Biochemist: The target is a ThiS family protein from an unclassified Candidatus Bathyarchaeota archaeon: MTAYVKVLLHAAFREIAGEREILEEVGSGSTLKDILGRLGKRYGKDFNEIIDSETGEISSEVLVMVNGKSVRRTDIELRDKDTLMITVPVGGG
The starting binder is a nanobody, numbered sequentially along its chain: QVQLVESGGGLVQAGGSLRLSCAASGSISSIQLMGWYRQAPGKQRELVAAILLKAIRVYADSVKGRFTLSRDNAKNTVYLQMNSLKPEDTAVYYCNVYTGTKYWGQGTQVTVSS

Backbone model:
């Protein structure tokens, strides 16, 4: 049985990736950090700056949500059927 | 509307350097991404480097370590410093800005001879 996370890419991230939605296979103990690293390999691009190197957390310039909740820690575990969304924070209007 | 002015292309020998610039003007308050794509003859246009928002930089793996993208926020200008150029880098380089709408520069030729 294979477990998957749905990854939704919005705004500037969708533009860079060229895709809106993908499925990423996850195993026991897979974390948000692991999935973010796999996106870099998938697209042949270095996305390391999404993670702030000093704090190890998601950069304040990026919005990452897991199952509709904003997250900043990258060591959270992702499980089968989780939804991960990556976008930019909405600007005022 | 956003207007883009590109400069800096040209002919250079392998191992050399060039610096591209792209200045954005007009309705620039909503810029989410500024960067560079390139297209070689017979190939699809591909991302080279982009800055998301103010500071998050994304590079194609093929140019990482050789190319550096920087942004002057006061001028809404991005610069692509291209070092250790290879013949494979030969392409038309296009400035790209995304605000919810895509804007493209006219393109500038970079030719790297051996």
């Amino acid at each position: 049985m294979t477990a998957y996370v749905k990854v939704l890419l919005h705004a500037a991230f969708r533009e860079i990736a060229g895709e809106r939605e993908i499925l990423e296979e996850v195993g026991s103990g897979s974390t948000l950090k692991d999935i973010l690293g796999r996106l870099g390999k998938r697209y042949g691009k270095d996305f390391n700056e999404i993670i702030d190197s000093e704090t190890g957390e998601i950069s304040s310039e990026v919005l990452v949500m897991v199952n509709g909740k904003s997250v900043r820690r990258t060591d959270i575990e992702l499980r089968d059927k989780d939804t991960l969304m990556i976008t930019v924070p909405v600007g005022g209007g | 509307q956003v207007q883009l002015v590109e400069s800096g292309g040209g002919l250079v020998q392998a191992g050399g350097s060039l610096r591209l610039s792209c200045a954005a003007s007009g309705s620039i308050s909503s810029i989410q991404l500024m960067g560079w794509y390139r297209q070689a003859p017979g190939k699809q246009r591909e991302l080279v480097a982009a800055i998301l928002l103010k500071a998050i930089r994304v590079y194609a793996d093929s140019v990482k370590g050789r190319f550096t993208l920087s942004r002057d926020n006061a001028k809404n200008t991005v610069y692509l410093q291209m070092n250790s150029l290879k013949p494979e880098d030969t392409a038309v380089y296009y400035c790209n800005v995304y605000t919810g709408t895509k804007y493209w520069g006219q393109g500038t030729q970079v030719t790297v001879s051996s």
Where do they meet?

Structural biologist: The site includes the target's helical Ala12, Phe13, Glu15, Ile16 and Glu49, and its loop residues Gly44 to Phe47, Glu61 and Val88. The nanobody uses all three CDR loops and some framework. All structures and binding effects here come from prediction, not from laboratory measurement.

Biochemist: What happens to the nanobody with p.Leu52Ile and p.Tyr59Thr?

Structural biologist: Predicted affinity increases greatly. In CDR2, Ile52 keeps leucine's contacts with the target's Ala12, Phe13 and Ile16, and Thr59 keeps the backbone hydrogen bond to target Asp46. Binder Lys54 gains a backbone hydrogen bond to target Glu61. The loop may sit better, but neither mutation can be credited alone. This mutant becomes the incumbent, the base for further changes.

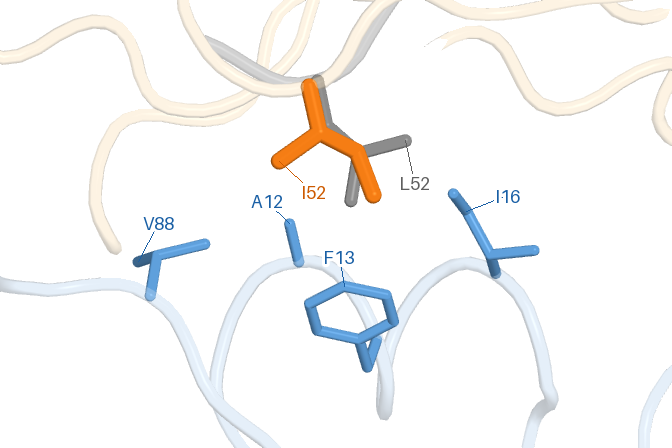
Position 52 in p.Leu52Ile, with the old side chain gray, the new one orange, and target Ala12, Phe13, Ile16 and Val88 blue. Each close-up shows one of several predicted models, with close polar atoms joined by dashes; the text goes by what most predictions agree on, which may be fewer bonds.

Biochemist: What about p.Leu33Ile with p.Leu53Asp?

Structural biologist: That mutant scores far below the incumbent and has no reliable placement. Leu33 in CDR1 lay against target Ala12 and Ile16, and Leu53 in CDR2 against target Glu61 and Val88. Aspartate could be repelled by Glu61, though the altered branching at 33 may also matter.

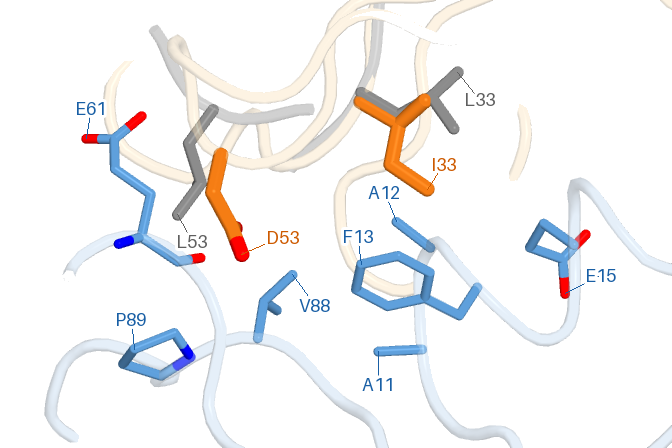
Mutations p.Leu33Ile and p.Leu53Asp, overlaid on the earlier pose near target Ala12, Glu61 and Val88.

Biochemist: And p.Ile52Thr with p.Ile56Leu?

Structural biologist: Predicted binding is sharply reduced, and the pose becomes uncertain. Threonine would bring a hydroxyl to the nonpolar patch around target Phe13. Leucine reshapes a CDR2 side chain that rested on target Glu49, Glu61 and Val62. Either could be responsible.

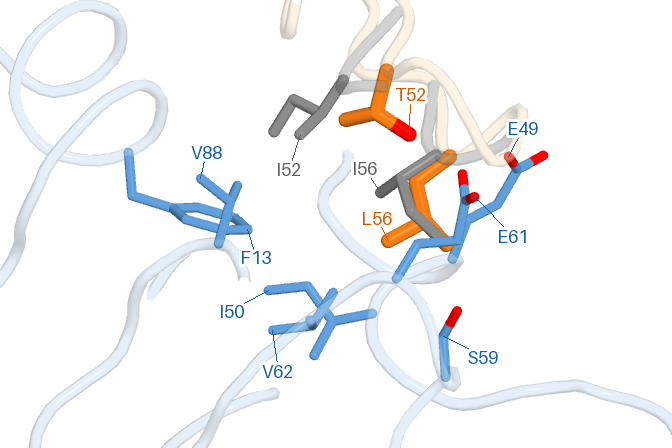
Mutations p.Ile52Thr and p.Ile56Leu, overlaid on the earlier pose near target Phe13, Glu49, Glu61 and Val62.

Biochemist: What does p.Lys102His do in CDR3?

Structural biologist: It is predicted to weaken binding greatly. Lysine's salt bridge with target Glu15 gives way to a hydrogen bond. Histidine is shorter and mostly neutral, so the charge pairing probably matters.

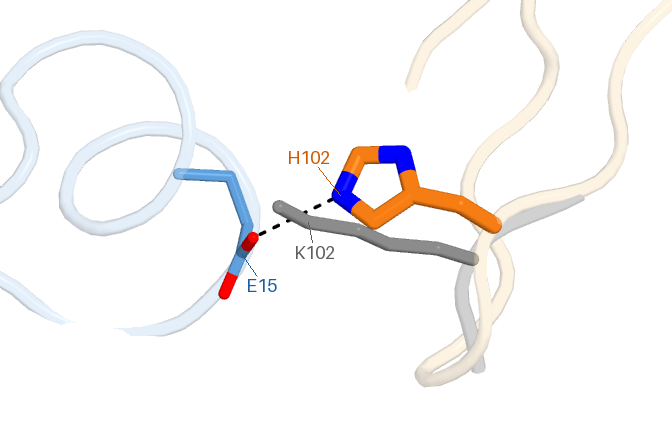
Mutation p.Lys102His beside target Glu15.

Biochemist: How about p.Leu53Phe with p.Tyr98Leu?

Structural biologist: Expect a much weaker binder, with no dependable pose. Tyr98 in CDR3 covered target Ala11, Ala12 and Glu15, and leucine lacks its broad ring. A rigid phenylalanine might also fit poorly beside target Glu61 and Val88.

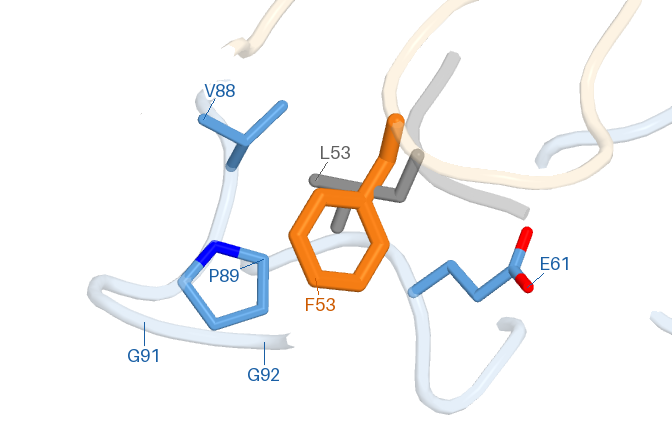
Mutation p.Leu53Phe near target Glu61, Val88 and Pro89.

Biochemist: And p.Ala55Val with p.Tyr98Ser?

Structural biologist: Predicted affinity decreases steeply. Val55 in CDR2 keeps the backbone hydrogen bond to target Glu61 and adds contact there. Ser98 hydrogen-bonds to target Glu15 but gives up the ring's packing. Binder Gln32, Arg57 and Asp61 also lose interactions with target Ala12, Glu49 and Lys45, respectively, suggesting a wider loosening.

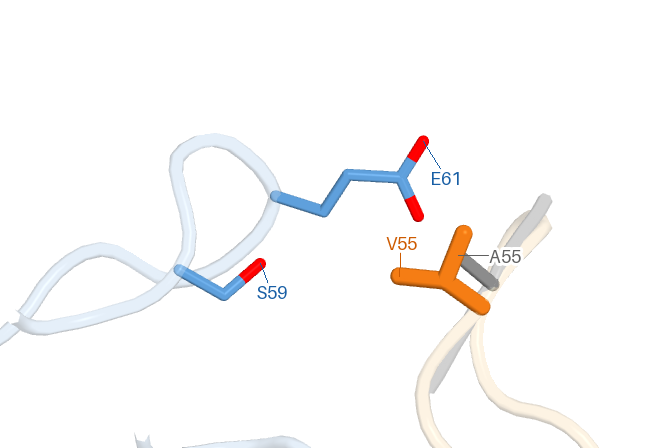
Mutation p.Ala55Val near target Ser59 and Glu61.

Biochemist: What of p.Leu53Met?

Structural biologist: Predicted binding is improved, making this the incumbent. Methionine touches target Glu61 and Val88 just as leucine did, while binder Leu33 loses target Ala12. Those contacts don't explain the gain, though a flexible, unbranched chain may settle more comfortably.

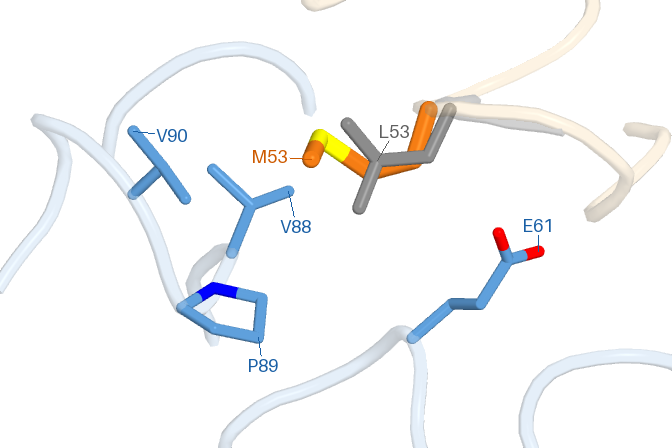
Mutation p.Leu53Met near target Glu61, Val88 and Pro89.

Biochemist: And p.Tyr98His?

Structural biologist: It scores below the incumbent. The smaller ring still meets target Glu15 but loses target Ala11. Binder Leu33 recovers target Ala12, apparently without making up for tyrosine's broader coverage.

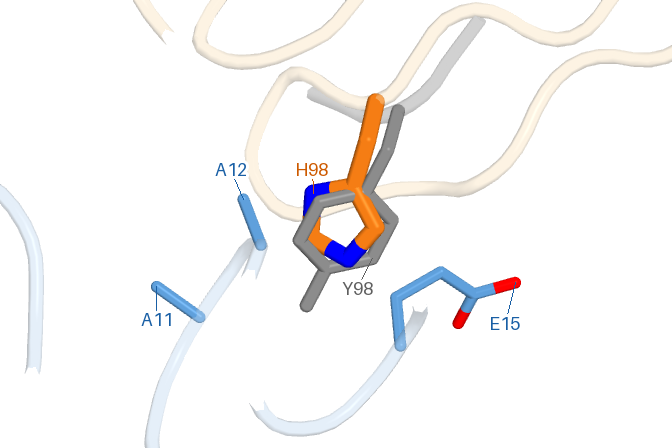
Mutation p.Tyr98His near target Ala11, Ala12 and Glu15.

Biochemist: What about p.Met53Glu with p.Lys102His?

Structural biologist: Predicted affinity decreases greatly, leaving no trustworthy pose. Histidine at 102 was already costly alone, when the salt bridge to target Glu15 went. Glutamate beside target Glu61 and Val88 may add repulsion, but its share is unknown.

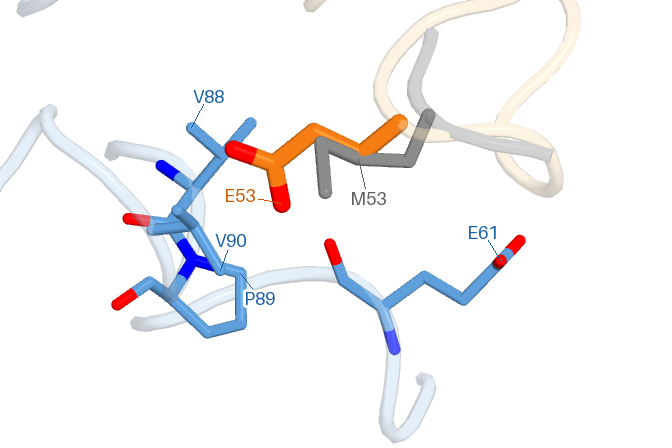
Mutation p.Met53Glu, overlaid on the earlier pose near target Glu61 and Val88.

Biochemist: And p.Arg57Glu with p.Tyr98His?

Structural biologist: This is expected to be a far weaker binder, and its placement is unresolved. Arg57 in CDR2 held target Glu49 through a salt bridge, packing and a backbone hydrogen bond. Histidine at 98 cost less alone, so setting acid against acid probably deepens the loss.

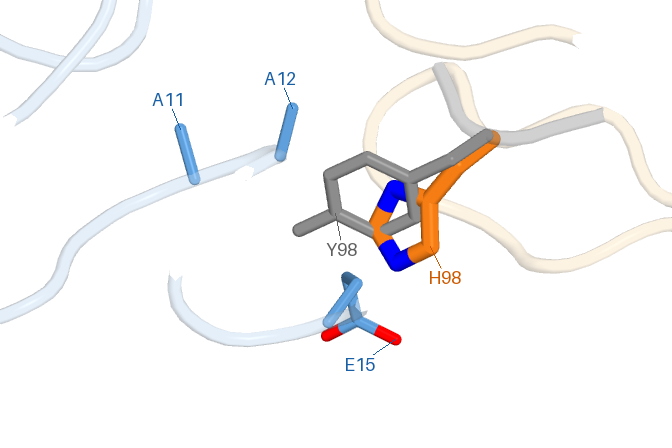
Mutation p.Tyr98His, overlaid on the earlier pose near target Ala11, Ala12 and Glu15.

Biochemist: How do p.Met34Trp and p.Ala55Ser fare?

Structural biologist: Together they are predicted to strengthen binding, and the incumbent now takes both. Ser55 adds a side-chain hydrogen bond to target Glu61 alongside the backbone one. Position 34 in CDR1 makes no consistent target contact before or after. Binder Leu33 regains target Ala12, and framework Leu47 reaches target Ile16. The hydroxyl is a plausible cause, but tryptophan could act indirectly.

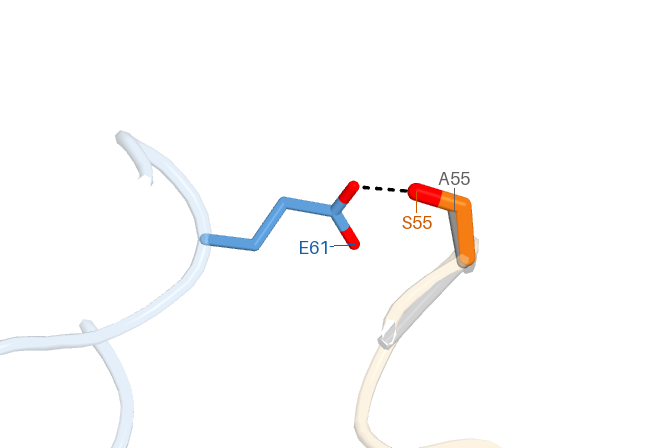
Mutation p.Ala55Ser beside target Glu61.

Biochemist: What does p.Ile52Val do?

Structural biologist: Predicted binding is essentially unchanged, so isoleucine stays. Valine keeps target Ala12 and Phe13 but no longer reaches Ile16. That contact seems dispensable, perhaps because binder Leu33, Leu47 and Val58 also cover Ile16.

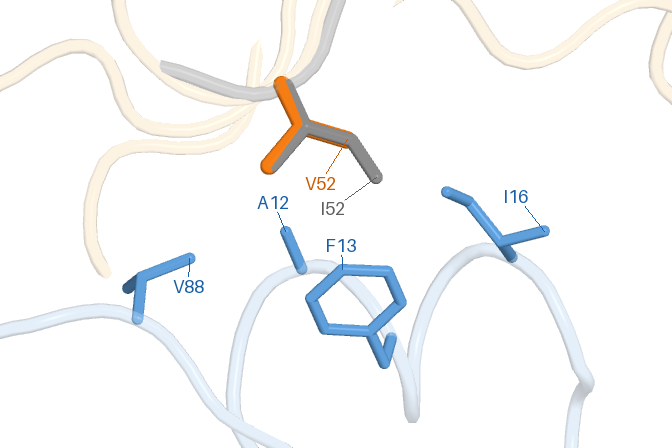
Mutation p.Ile52Val near target Ala12, Phe13 and Ile16.

Biochemist: And p.Val58Ala with p.Thr99Ser?

Structural biologist: The pair scores far below the incumbent. Val58 in CDR2 nestled against target Ile16, Lys45 and Phe47, whereas alanine only grazes Ile16. Neither residue at 99 in CDR3 consistently meets the target, so lost packing at 58 is the likelier cause.

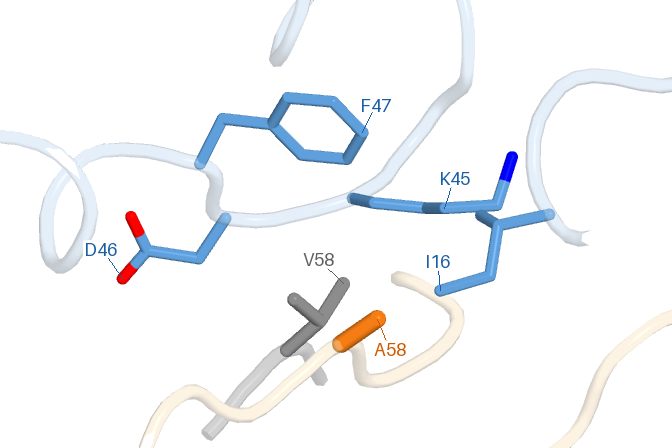
Mutation p.Val58Ala near target Ile16, Lys45 and Phe47.

Biochemist: What about p.Ser55Leu?

Structural biologist: Predicted affinity decreases. The backbone hydrogen bond to target Glu61 survives, but nonpolar contact replaces the hydroxyl's bond. That carboxylate seems to prefer a small hydrogen-bond donor to a greasy neighbor.

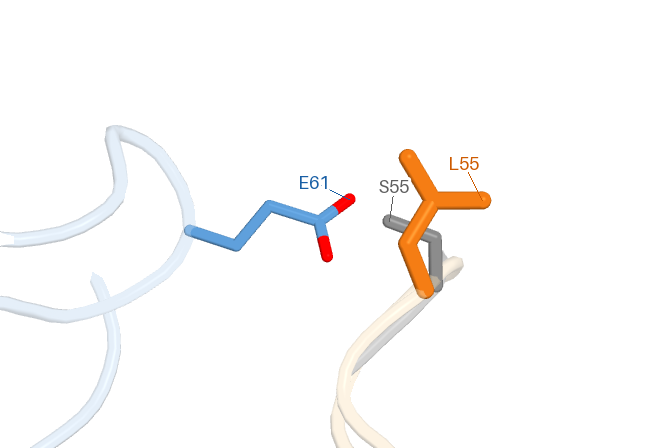
Mutation p.Ser55Leu beside target Glu61.

Biochemist: And p.Arg57Phe with p.Val58Pro?

Structural biologist: Predicted binding is heavily reduced, with no convincing arrangement of the complex. Phenylalanine cannot form arginine's salt bridge to target Glu49. Proline could distort the backbone where valine met target Ile16, Lys45 and Phe47.

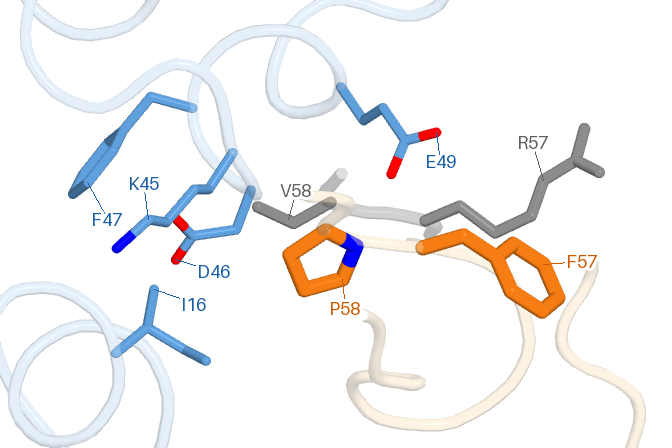
Mutations p.Arg57Phe and p.Val58Pro near target Ile16, Lys45, Phe47 and Glu49.

Biochemist: What happens with p.Leu33Pro?

Structural biologist: This mutation is predicted to weaken binding drastically, and the pose is left in doubt. Proline lacks leucine's reach toward target Ala12 and Ile16, and it removes a backbone NH, so both packing and CDR1 shape may suffer.

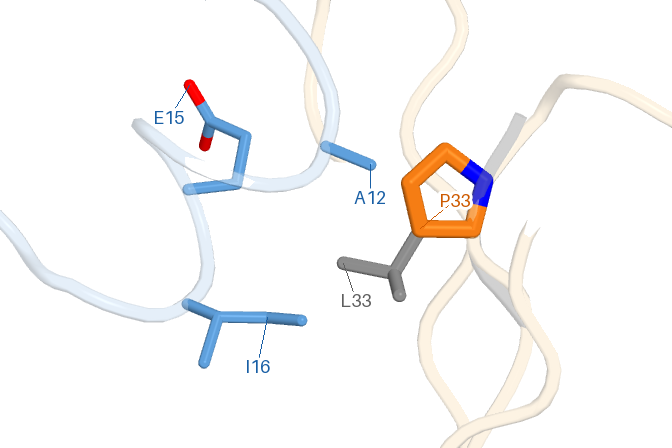
Mutation p.Leu33Pro, overlaid on the earlier pose near target Ala12, Glu15 and Ile16.

Biochemist: How about p.Ser55Val with p.Val58Ala?

Structural biologist: It scores far below the incumbent, without a secure pose. It removes the hydroxyl that bonded to target Glu61 and shrinks the side chain facing target Ile16, Lys45 and Phe47. Both substitutions appeared in earlier unfavorable pairs, but neither appears alone.

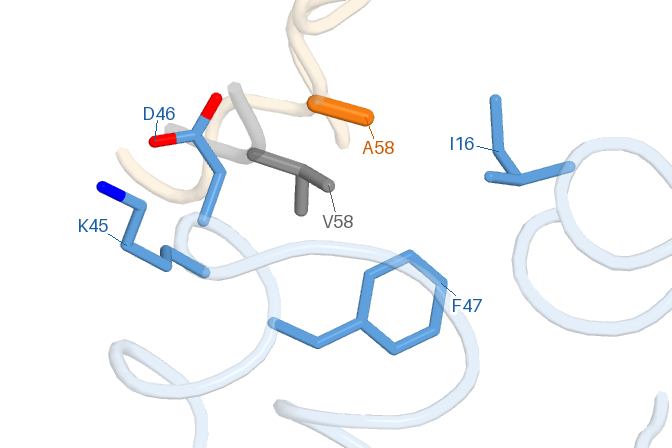
Mutation p.Val58Ala near target Ile16, Lys45 and Phe47.

Biochemist: And p.Arg57Lys with p.Lys102Tyr?

Structural biologist: A much weaker binder is expected, again with uncertain placement. Tyrosine cannot supply the salt bridge to target Glu15, which fits the histidine result. Lysine keeps a positive charge for target Glu49, but this pair can't tell us whether it could replace arginine.

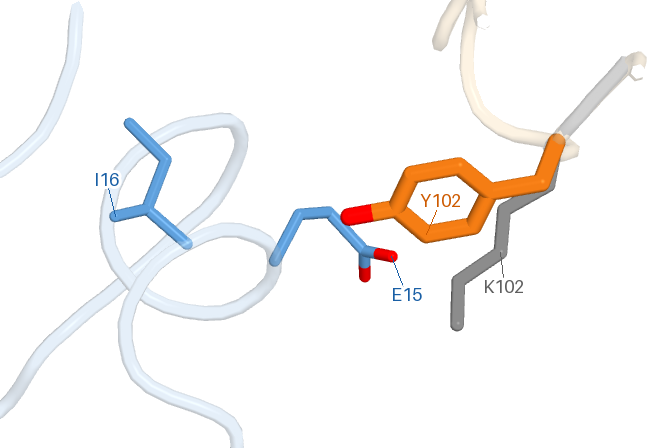
Mutation p.Lys102Tyr, overlaid on the earlier pose near target Glu15 and Ile16.

Biochemist: Which design comes out best overall?

Structural biologist: The one carrying p.Met34Trp, p.Leu52Ile, p.Leu53Met, p.Ala55Ser and p.Tyr59Thr. Its predicted affinity is far above that of the start, and its interface is confidently modelled.
Its sequence is: QVQLVESGGGLVQAGGSLRLSCAASGSISSIQLWGWYRQAPGKQRELVAAIIMKSIRVTADSVKGRFTLSRDNAKNTVYLQMNSLKPEDTAVYYCNVYTGTKYWGQGTQVTVSS

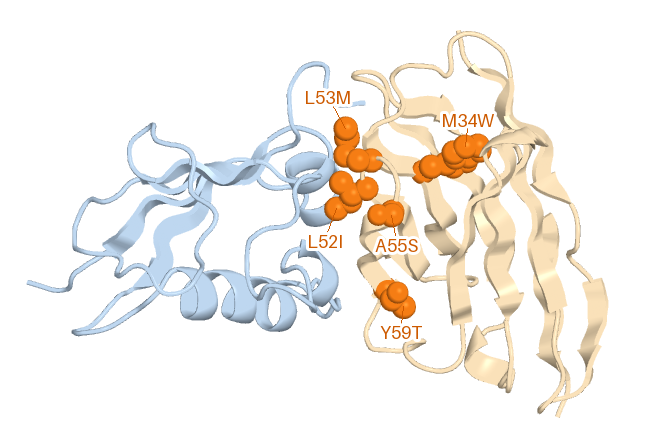
The whole final complex, with the target pale blue, the binder pale orange, and side chains that differ from the start as orange spheres.

Biochemist: So what does this target want from a binder?

Structural biologist: The predictions favor a nonpolar center flanked by partners for the target's acids. Binder Leu33, isoleucine or valine at 52, and Val58 cover the patch formed by target Ala12, Phe13, Ile16 and Phe47. Flexible Met53 suits target Glu61 and Val88, and Tyr98's broad ring suits target Ala11 and Glu15.

Around that center, they favor binder Lys102 opposite Glu15, Arg57 opposite Glu49, and Ser55's small hydroxyl opposite Glu61. The best design also retains a salt bridge from binder Lys64 to target Asp46, and backbone bonds from binder Thr59 and Asp61 to target Asp46 and Gly44.

They argue against histidine at binder positions 98 or 102, leucine at 55 and proline at 33. On the less certain evidence of paired mutations, they also disfavor acids at 53 or 57, threonine at 52, and alanine or proline at 58.